The target is protein TonB from Acinetobacter: MQKQTAETTQKSTQQNTSVPEEKFDVSNYKPANKAPPKYPEQALDRRLEGDCTIAYTVNAQGRVENPKAQGDCHPLFVRPALQAAKQFQYQPRKVNGQAVAVQNVKNTFQFRLAGAS

The starting antibody Fv, numbered sequentially along its heavy (H:) and light (L:) chains, is: VH: EVQLQESGPSLVKPSQTLSLTCSVTGDSDTNNWWSWIRKFPGNKLEYMGYITGSGKRYYHPSLKSRISITRDTSKNQYYLQLNSVTTEDTATYYCARDYLEYWGQGTSVTVSS VL: DIVLTQSPATLSVTPGDSVSLSCRASQSISDYLHWYQQKSHESPRLLIKYVSELESGIPSRFSGSGSGTDFTLSINSVETEDFGMYFCQQMSSLPLTFGGGTKLEIK

Predicted complex (target, then binder):
């Protein structure tokens, strides 16, 4: 005979409780515009392709701060990827009506030649 | 604070293999890349190569037949191996992070009989 | 390999002088040019990245200019701690290459 144990899952029944404010999925935080990076002429000449991931903070005004290329980015793609990331504008994240910074935001720029986009 | 320190022998005989270790303390992002650079007598700097966070390697073409750069990420250590050394490999060897914004203290290596 | 030629090889100045150091690339490197300082028995220290972007903690008397093949590091009112070696470095093409250096010394 199976013993039924009543586990009390206590859900807060406080009125109008919003989603936990500290739970935020950074991977879904996207810029309002995504201008592509400039393909560097030296990379075109050598037919180099690759990915370049830029990590940064998005400040309370929706602007990129402290962008840094991650270590798999070929040196030729670093500058154009940084320049493209610096131009991003985000919708500021708001917590209780106040704009806040978002740490560890990333964007991967893809540099491709053969008609792929 | 991130700190880099090179270690290894200060004297190596011709035809032997030079083996150096770069030990990293402080903080280590797994997405960093690590370079080896050497400075010859007379102040000439030579970029030797790198290893990336995913293990991708690049070697200077003039060293390609003799050089190996490896890592042990569990120890936060990066290794340079240079085979078949000659007196022309006498230099101060540096490791550096990412786009060369952080350098180790350097280790002096003499290749002599 | 991209060759970087620095001139002059040695520059002797009195503290308070303003100086310019030249770096010339054998082919266009756009703005992929960095400047390092190396004092005796020290490791290279990054001063300026991408021609003109001053690294954090570097005094504003340092500045950089140029593009393409011709680049200049300027020091406005040299101070005694500025004496040492200066190297340019290109990041446009592998292998990364350095200039031969300019020694800044007291007159």
């Amino acid at each position: 005979m199976q013993k039924q144990t009543a586990e009390t899952t206590q859900k807060s029944t406080q009125q109008n409780t919003s989603v936990p404010e500290e739970k935020f999925d950074v991977s879904n935080y996207k810029p309002a515009n995504k201008a592509p990076p400039k393909y560097p002429e030296q990379a075109l000449d050598r037919r180099l392709e690759g990915d370049c991931t830029i990590a940064y903070t998005v400040n309370a005004q929706g602007r990129v701060e402290n962008p840094k290329a991650q270590g798999d980015c070929h040196p030729l793609f670093v500058r154009p990827a940084l320049q493209a990331a610096k131009q991003f504008q985000y919708q500021p994240r708001k917590v209780n009506g106040q704009a806040v910074a978002v740490q560890n935001v990333k964007n991967t720029f893809q540099f491709r030649l053969a008609g792929a986009s | 604070e991130v700190q880099l320190q090179e270690s290894g022998p200060s004297l190596v005989k011709p035809s032997q293999t030079l083996s150096l270790t770069c030990s990293v303390t402080g903080d280590s992002d797994t997405n960093n890349w690590w370079s080896w650079i050497r400075k010859f007598p007379g102040n000439k700097l030579e970029y030797m190569g790198y290893i990336t966070g995913s293990g991708k390697r690049y070697y200077h073409p003039s060293l390609k037949s003799r050089i190996s750069i490896t890592r042990d990420t569990s120890k936060n250590q990066y290794y340079l191996q240079l085979n078949s050394v000659t007196t022309e490999d006498t230099a101060t060897y540096y490791c550096a992070r990412d786009y060369l914004e952080y350098w180790g203290q350097g280790t002096s290596v003499t290749v002599s009989s | 390999d991209i060759v970087l030629t620095q001139s002059p090889a040695t520059l002797s100045v009195t503290p308070g002088d303003s100086v310019s150091l030249s770096c010339r690339a054998s082919q266009s490197i756009s703005d992929y040019l960095h400047w390092y300082q190396q004092k005796s028995h020290e490791s290279p220290r990054l001063l300026i990245k991408y021609v003109s972007e001053l690294e954090s903690g570097i005094p504003s008397r340092f500045s950089g200019s140029g593009s393409g093949t011709d680049f200049t590091l300027s020091i406005n009112s040299v101070e005694t701690e500025d004496f040492g070696m200066y190297f340019c470095q290109q990041m446009s093409s592998l292998p990364l290459t350095f200039g031969g250096g300019t020694k800044l010394e007291i007159k």

Every structure and binding outcome here is predicted, not measured.

The first design combines H:R97P and L:S28L. H:Arg97 sits near the like-charged Lys68 of TonB (target residues carry no prefix), while L:Ser28 has no steady contact. Judged against the starting template, the pair greatly diminishes predicted binding. No reliable pose emerges. Proline may distort CDR-H3, but the two effects can't be separated.

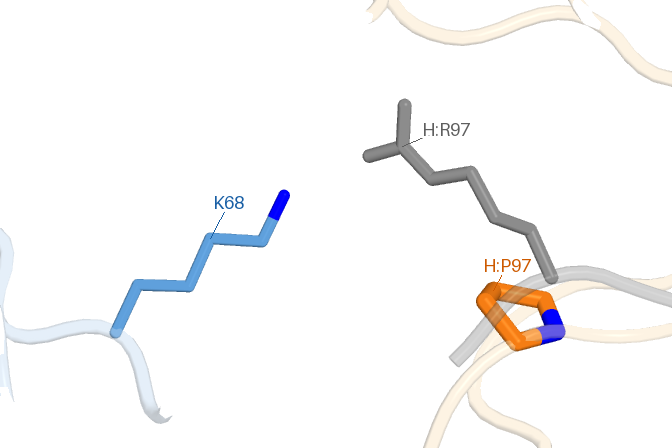
H:R97P near Lys68, with the old side chain gray, the new one orange and the target blue. Throughout, dashed lines are the polar contacts of just the one model drawn; some don't hold up in repeat predictions, and the text doesn't count them.

L:S92Y replaces a CDR-L3 serine that grazes Gln42, Arg46 and Leu76. It is worth a look because it impairs predicted binding. The pose becomes uncertain, perhaps because the ring is too bulky here.

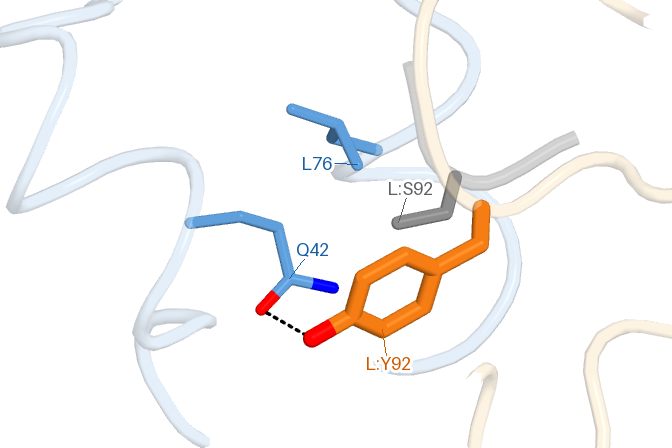
L:S92Y with Gln42 and Leu76.

Next come H:Y99M and L:I29T. H:Tyr99 rests against Ala69 and Val78, and L:Ile29 brushes Gln42. Following these substitutions, the modelled complex is about equally stable. Methionine just reaches Val78, threonine still brushes Gln42, and H:Asn31 gains a hydrogen bond to Gln70. A long, flexible side chain seems an adequate stand-in for the ring.

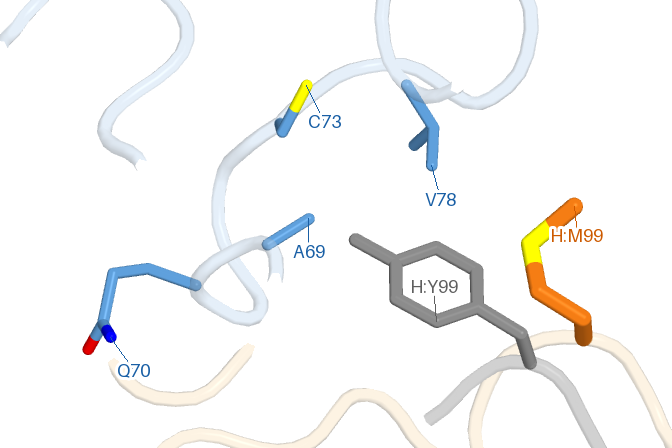
H:Y99M with Ala69, Gln70, Cys73 and Val78.

H:D98W and L:S92K change the aspartate that salt-bridges Lys68 and the serine beside Arg46. The pair is predicted to be strongly unfavorable for binding, and its placement is unclear. Losing the salt bridge could be costly, as could putting lysine near arginine.

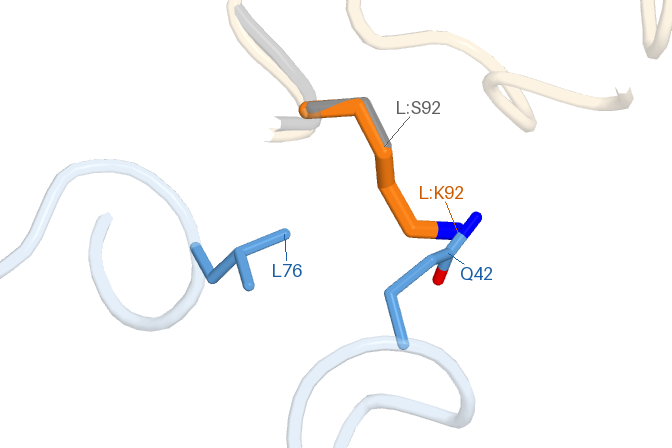
L:S92K laid onto the earlier design's pose, with Gln42 and Leu76.

H:N32V replaces a CDR-H1 asparagine that hydrogen-bonds to Lys68. Compared with the template, it confers greatly improved predicted binding and is carried forward. Valine itself only skims Lys68 and Gly71, and H:Tyr99 loses its packing against Ala69. However, H:Asn31 gains hydrogen bonds to Gln70 and the Gly71 backbone, and H:Gly53 forms a backbone bond with Gly71. Valine probably helps seat the heavy loops against this target loop.

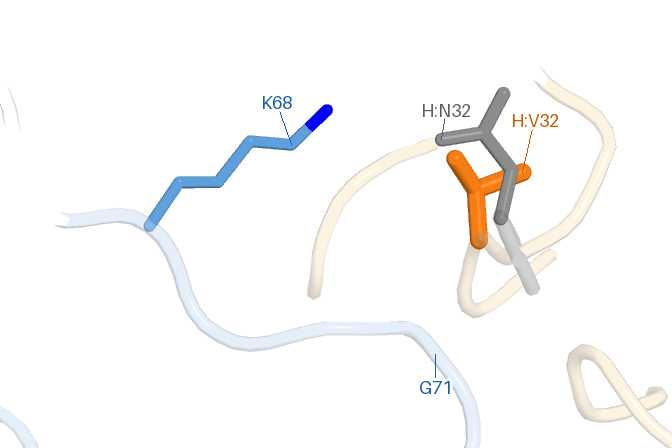
H:N32V with Lys68 and Gly71.

H:N31D changes the neighboring asparagine, which bonds to Gln70 and Gly71. The result is instructive because predicted binding hardly moves. Aspartate keeps the Gln70 packing and both Gly71 bonds, which apparently matter more than the lost Gln70 bond or the new like charge near Asp72.

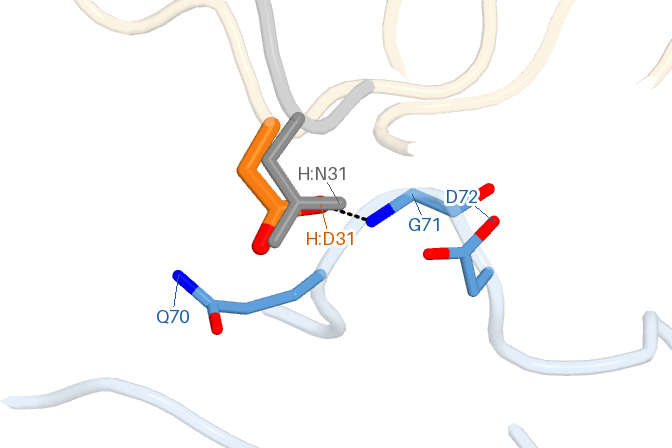
H:N31D with Gln70, Gly71 and Asp72.

In H:T52S with L:L96F, the threonine lies against Asp72 and hydrogen-bonds to it, while the leucine has no steady contact. After these substitutions, the modelled complex is much less stable. Phenylalanine reaches Pro75, but serine makes only faint contact with Gly71 and Asp72, and L:Ser92 loses a backbone bond to Arg46. Reduced bulk at H:52 may contribute, though neither substitution is isolated.

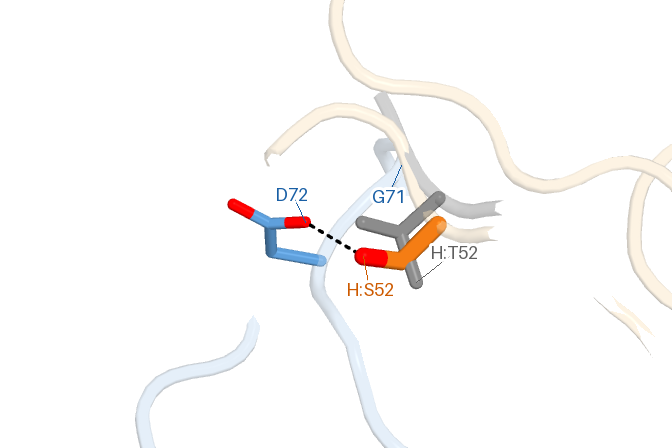
H:T52S with Gly71 and Asp72.

H:N31D returns with H:W34F. The asparagine bonds to Gln70 and Gly71, and the tryptophan has no steady contact. This pair is favorable for predicted binding and becomes the template. H:Asp31 behaves as before, H:Asp98 now nestles against Lys68, and the H:Gly53 backbone bond disappears. Since H:N31D alone was neutral, H:W34F probably matters, alone or in combination. Phenylalanine makes no steady contact either, so it may act by reshaping CDR-H1.

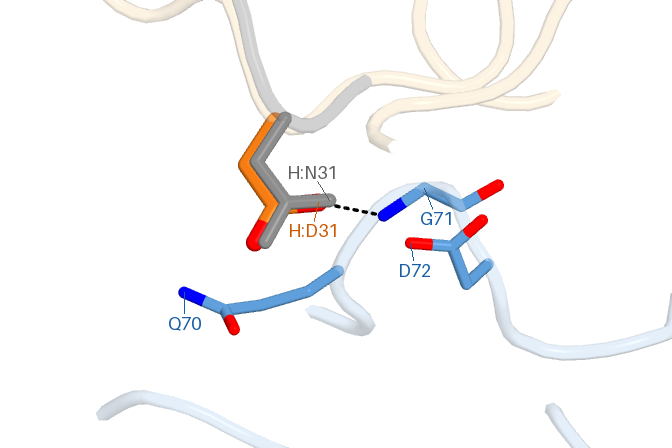
H:N31D with Gln70, Gly71 and Asp72.

H:W33M and L:E53D alter a tryptophan lying against Pro75 and a glutamate salt-bridged to Arg79. Relative to the template, they diminish predicted binding. Methionine touches Gly71 and Pro75, and aspartate keeps the bridge, so the contacts don't explain the drop. A flexible chain may support Pro75 less well than a broad ring.

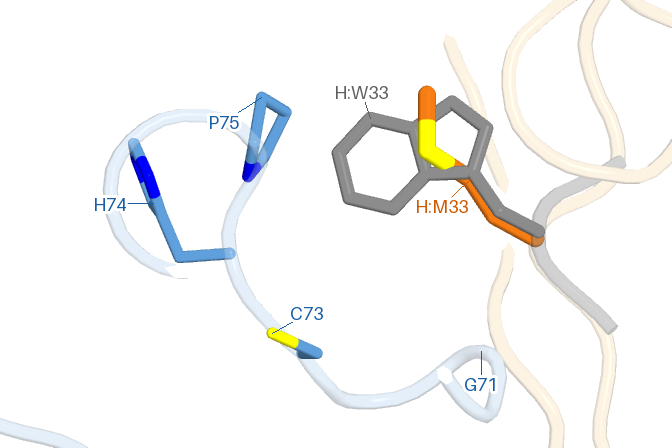
H:W33M with Gly71, Cys73, His74 and Pro75.

H:T52I and H:G53Y change the threonine bonded to Asp72 and a glycine now grazing Gly71 and Asp72. They merit a look because predicted binding stays about level. Isoleucine leans on Gly71, and tyrosine finds no steady partner. Hydrogen bonds to Asp72 and Gly71 are lost, but H:Asp31 bridges to Lys106 and L:Ser92 bonds to Gln42, possibly compensating. The threonine hydroxyl is thus dispensable in this setting.

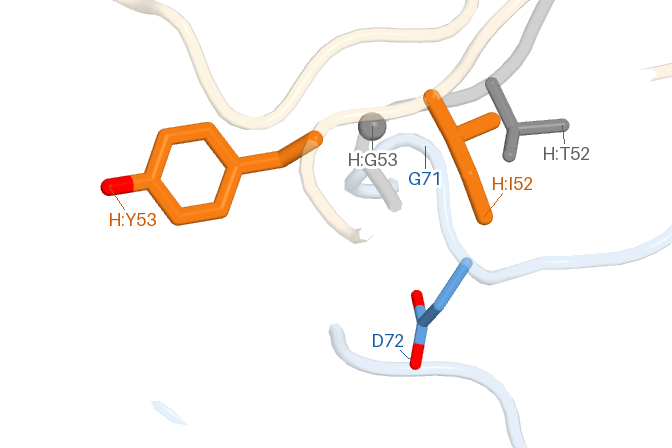
H:T52I and H:G53Y with Gly71 and Asp72.

L:S30Y and L:S92A replace two serines, the first brushing Gln42 and the second bonding to Arg46 through its backbone. With both made, the modelled complex is about as stable as before. Tyrosine lies against Glu41 and Gln42 and bonds to Asp45, while alanine only skims Arg46 and Leu76. Gains may offset losses, or L:92 may mainly need to stay small.

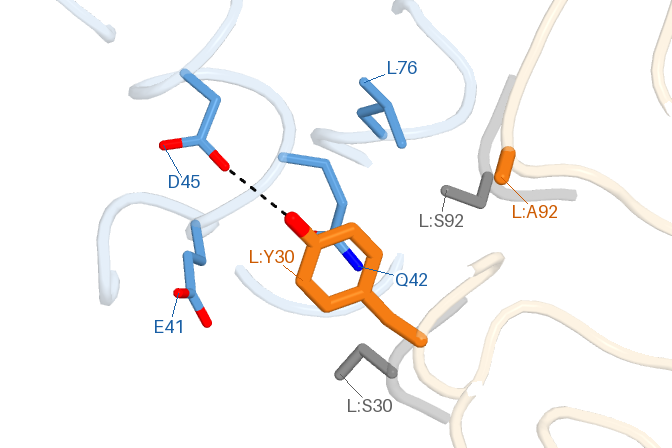
L:S92A and L:S30Y with Glu41, Gln42, Asp45 and Leu76.

L:Y50Q swaps a CDR-L2 tyrosine that rests against Arg79. It is roughly neutral for predicted binding. Glutamine covers the same arginine, and L:Ser92 gains a bond to Gln42, so an aromatic ring seems optional here.

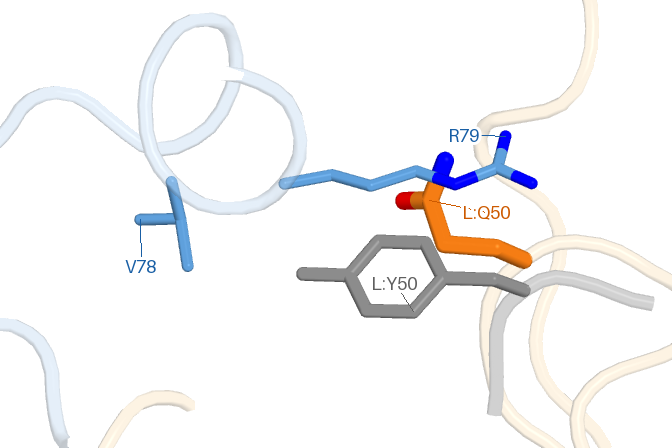
L:Y50Q with Val78 and Arg79.

L:P95L and L:L96F change two CDR-L3 residues without steady target contacts. Set against the template, they improve predicted binding, and both are kept. Leucine stays off the target, but phenylalanine takes over from L:Met91 against Pro75. L:Leu94 reaches His74, L:Ser92 bonds to Gln42, and H:Gly53 regains its Gly71 bond. Removing proline may let the loop settle around His74 and Pro75. L:L96F also appeared in a much poorer design, so its value may depend on its companions.

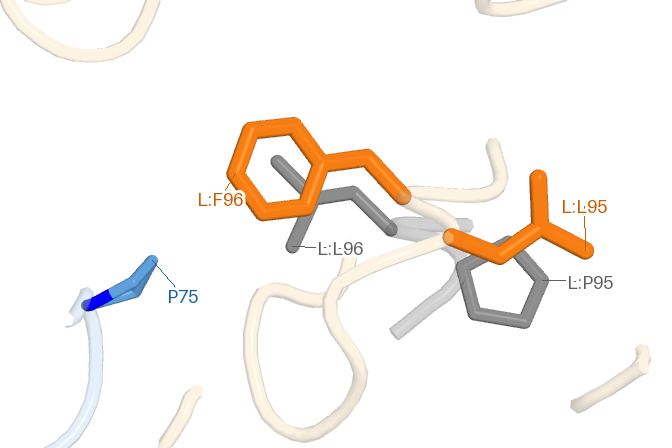
L:L96F and L:P95L with Pro75.

H:W33M is now paired with H:G53T. The tryptophan contacts Pro75, and the glycine shares a backbone bond with Gly71. This design is informative because predicted binding is impaired. Methionine touches Gly71 instead of Pro75, threonine has no steady contact, and H:Asp31 trades one Gly71 bond for a bond to Gln70. Both designs containing H:W33M decline, which suggests the ring matters without isolating it.

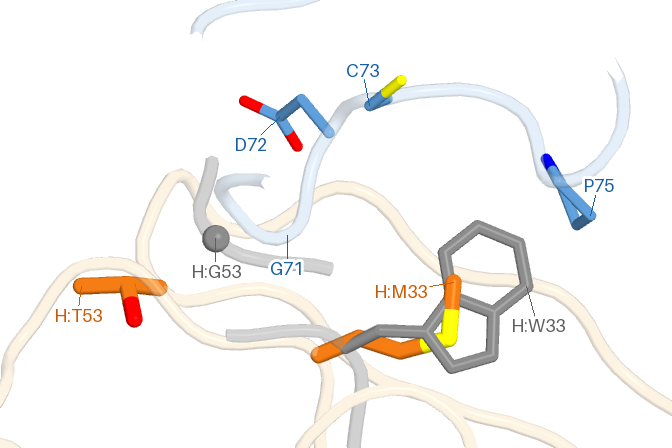
H:W33M and H:G53T with Gly71, Asp72, Cys73 and Pro75.

Next are H:Y99V and L:M91R. H:Tyr99 now bonds to the backbone of Gln70 and Cys73 and lies against Pro75 and Val78, while L:Met91 grazes Pro75 and Leu76. Following the substitutions, the modelled complex is far less stable. Valine loses all steady contact, arginine only brushes Pro75, and hydrogen bonds to Gly71, Gln42 and Arg46 vanish elsewhere. Valine is probably too short, and arginine may suit this nonpolar patch poorly.

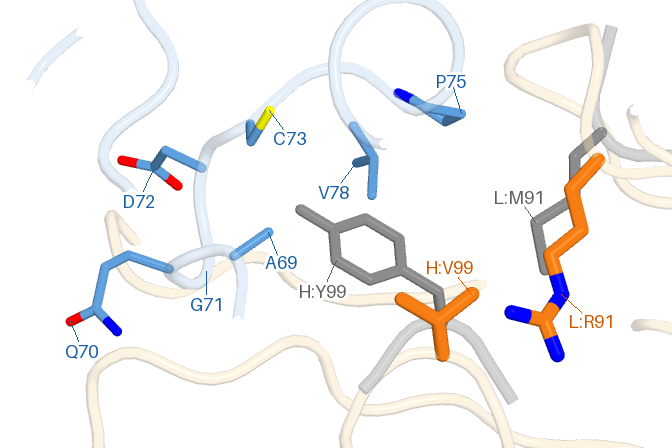
H:Y99V and L:M91R with Ala69, Gln70, Gly71, Asp72, Cys73, Pro75 and Val78.

H:T52Y and H:Y99S replace the threonine bonded to Asp72 and that same tyrosine spanning Gln70, Cys73, Pro75 and Val78. Together they are strongly unfavorable for predicted binding. The new tyrosine rests on Asp72 and His74, but serine has no steady contact, H:Ser54 loses its Asp72 bonds, and H:Asp98 no longer packs against Lys68. Crowding at H:52 and a gap at H:99 could both contribute.

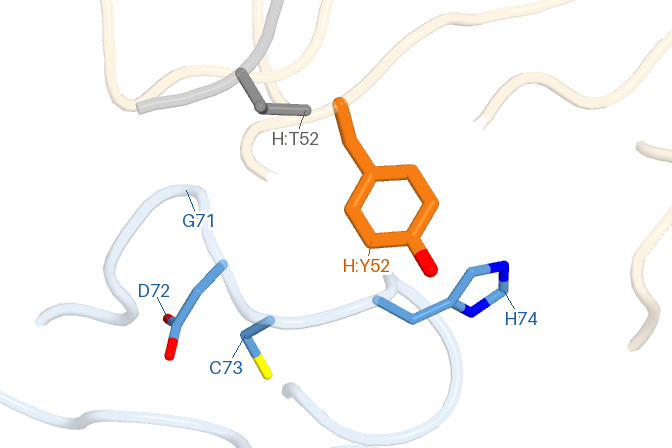
H:T52Y with Gly71, Asp72, Cys73 and His74.

The best design overall carries H:N31D, H:N32V, H:W34F, L:P95L and L:L96F. It is predicted to bind far better than the start, with a confidently modelled interface: VH: EVQLQESGPSLVKPSQTLSLTCSVTGDSDTDVWFSWIRKFPGNKLEYMGYITGSGKRYYHPSLKSRISITRDTSKNQYYLQLNSVTTEDTATYYCARDYLEYWGQGTSVTVSS VL: DIVLTQSPATLSVTPGDSVSLSCRASQSISDYLHWYQQKSHESPRLLIKYVSELESGIPSRFSGSGSGTDFTLSINSVETEDFGMYFCQQMSSLLFTFGGGTKLEIK

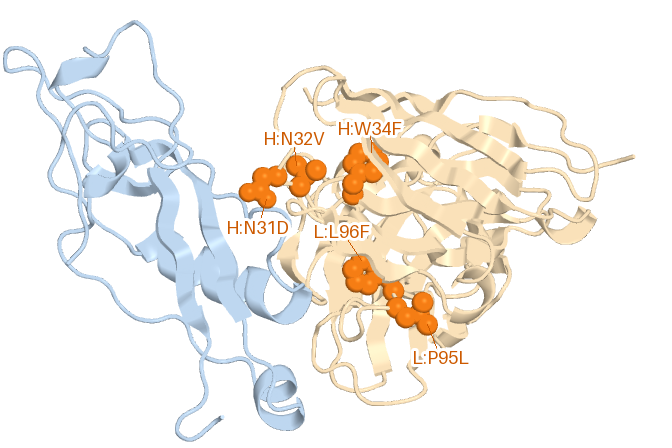
The final complex, with TonB pale blue, the binder pale orange and side chains that differ from the start as orange spheres.

For TonB, the predictions favor a close fit along the loop from Lys68 to His74. H:31 (asparagine or aspartate) and H:Gly53 bond to the Gly71 backbone, supported by valine at H:32 and probably phenylalanine at H:34. H:Thr52 and H:Ser54 engage Asp72, and a mid-sized branched residue appears to suit H:52. Pro75 and Val78 favor large hydrophobic partners: tryptophan at H:33, a long side chain such as tyrosine at H:99, and L:Leu94 and L:Phe96 in a loop carrying L:Leu95.

Around these, acidic side chains meet the target's basic ones, with H:Asp29 and H:Asp98 at Lys68, and L:Asp31 and L:Glu53 at Arg79. L:Tyr32 covers Gln42 and Leu76, and a small residue at L:92 fits beside Arg46. L:30 and L:50 appear more tolerant.

The predictions argue against bulk at L:92 and, from paired substitutions only, against short side chains at H:99, methionine at H:33, serine or tyrosine at H:52, proline at H:97, loss of the acid at H:98, and arginine at L:91.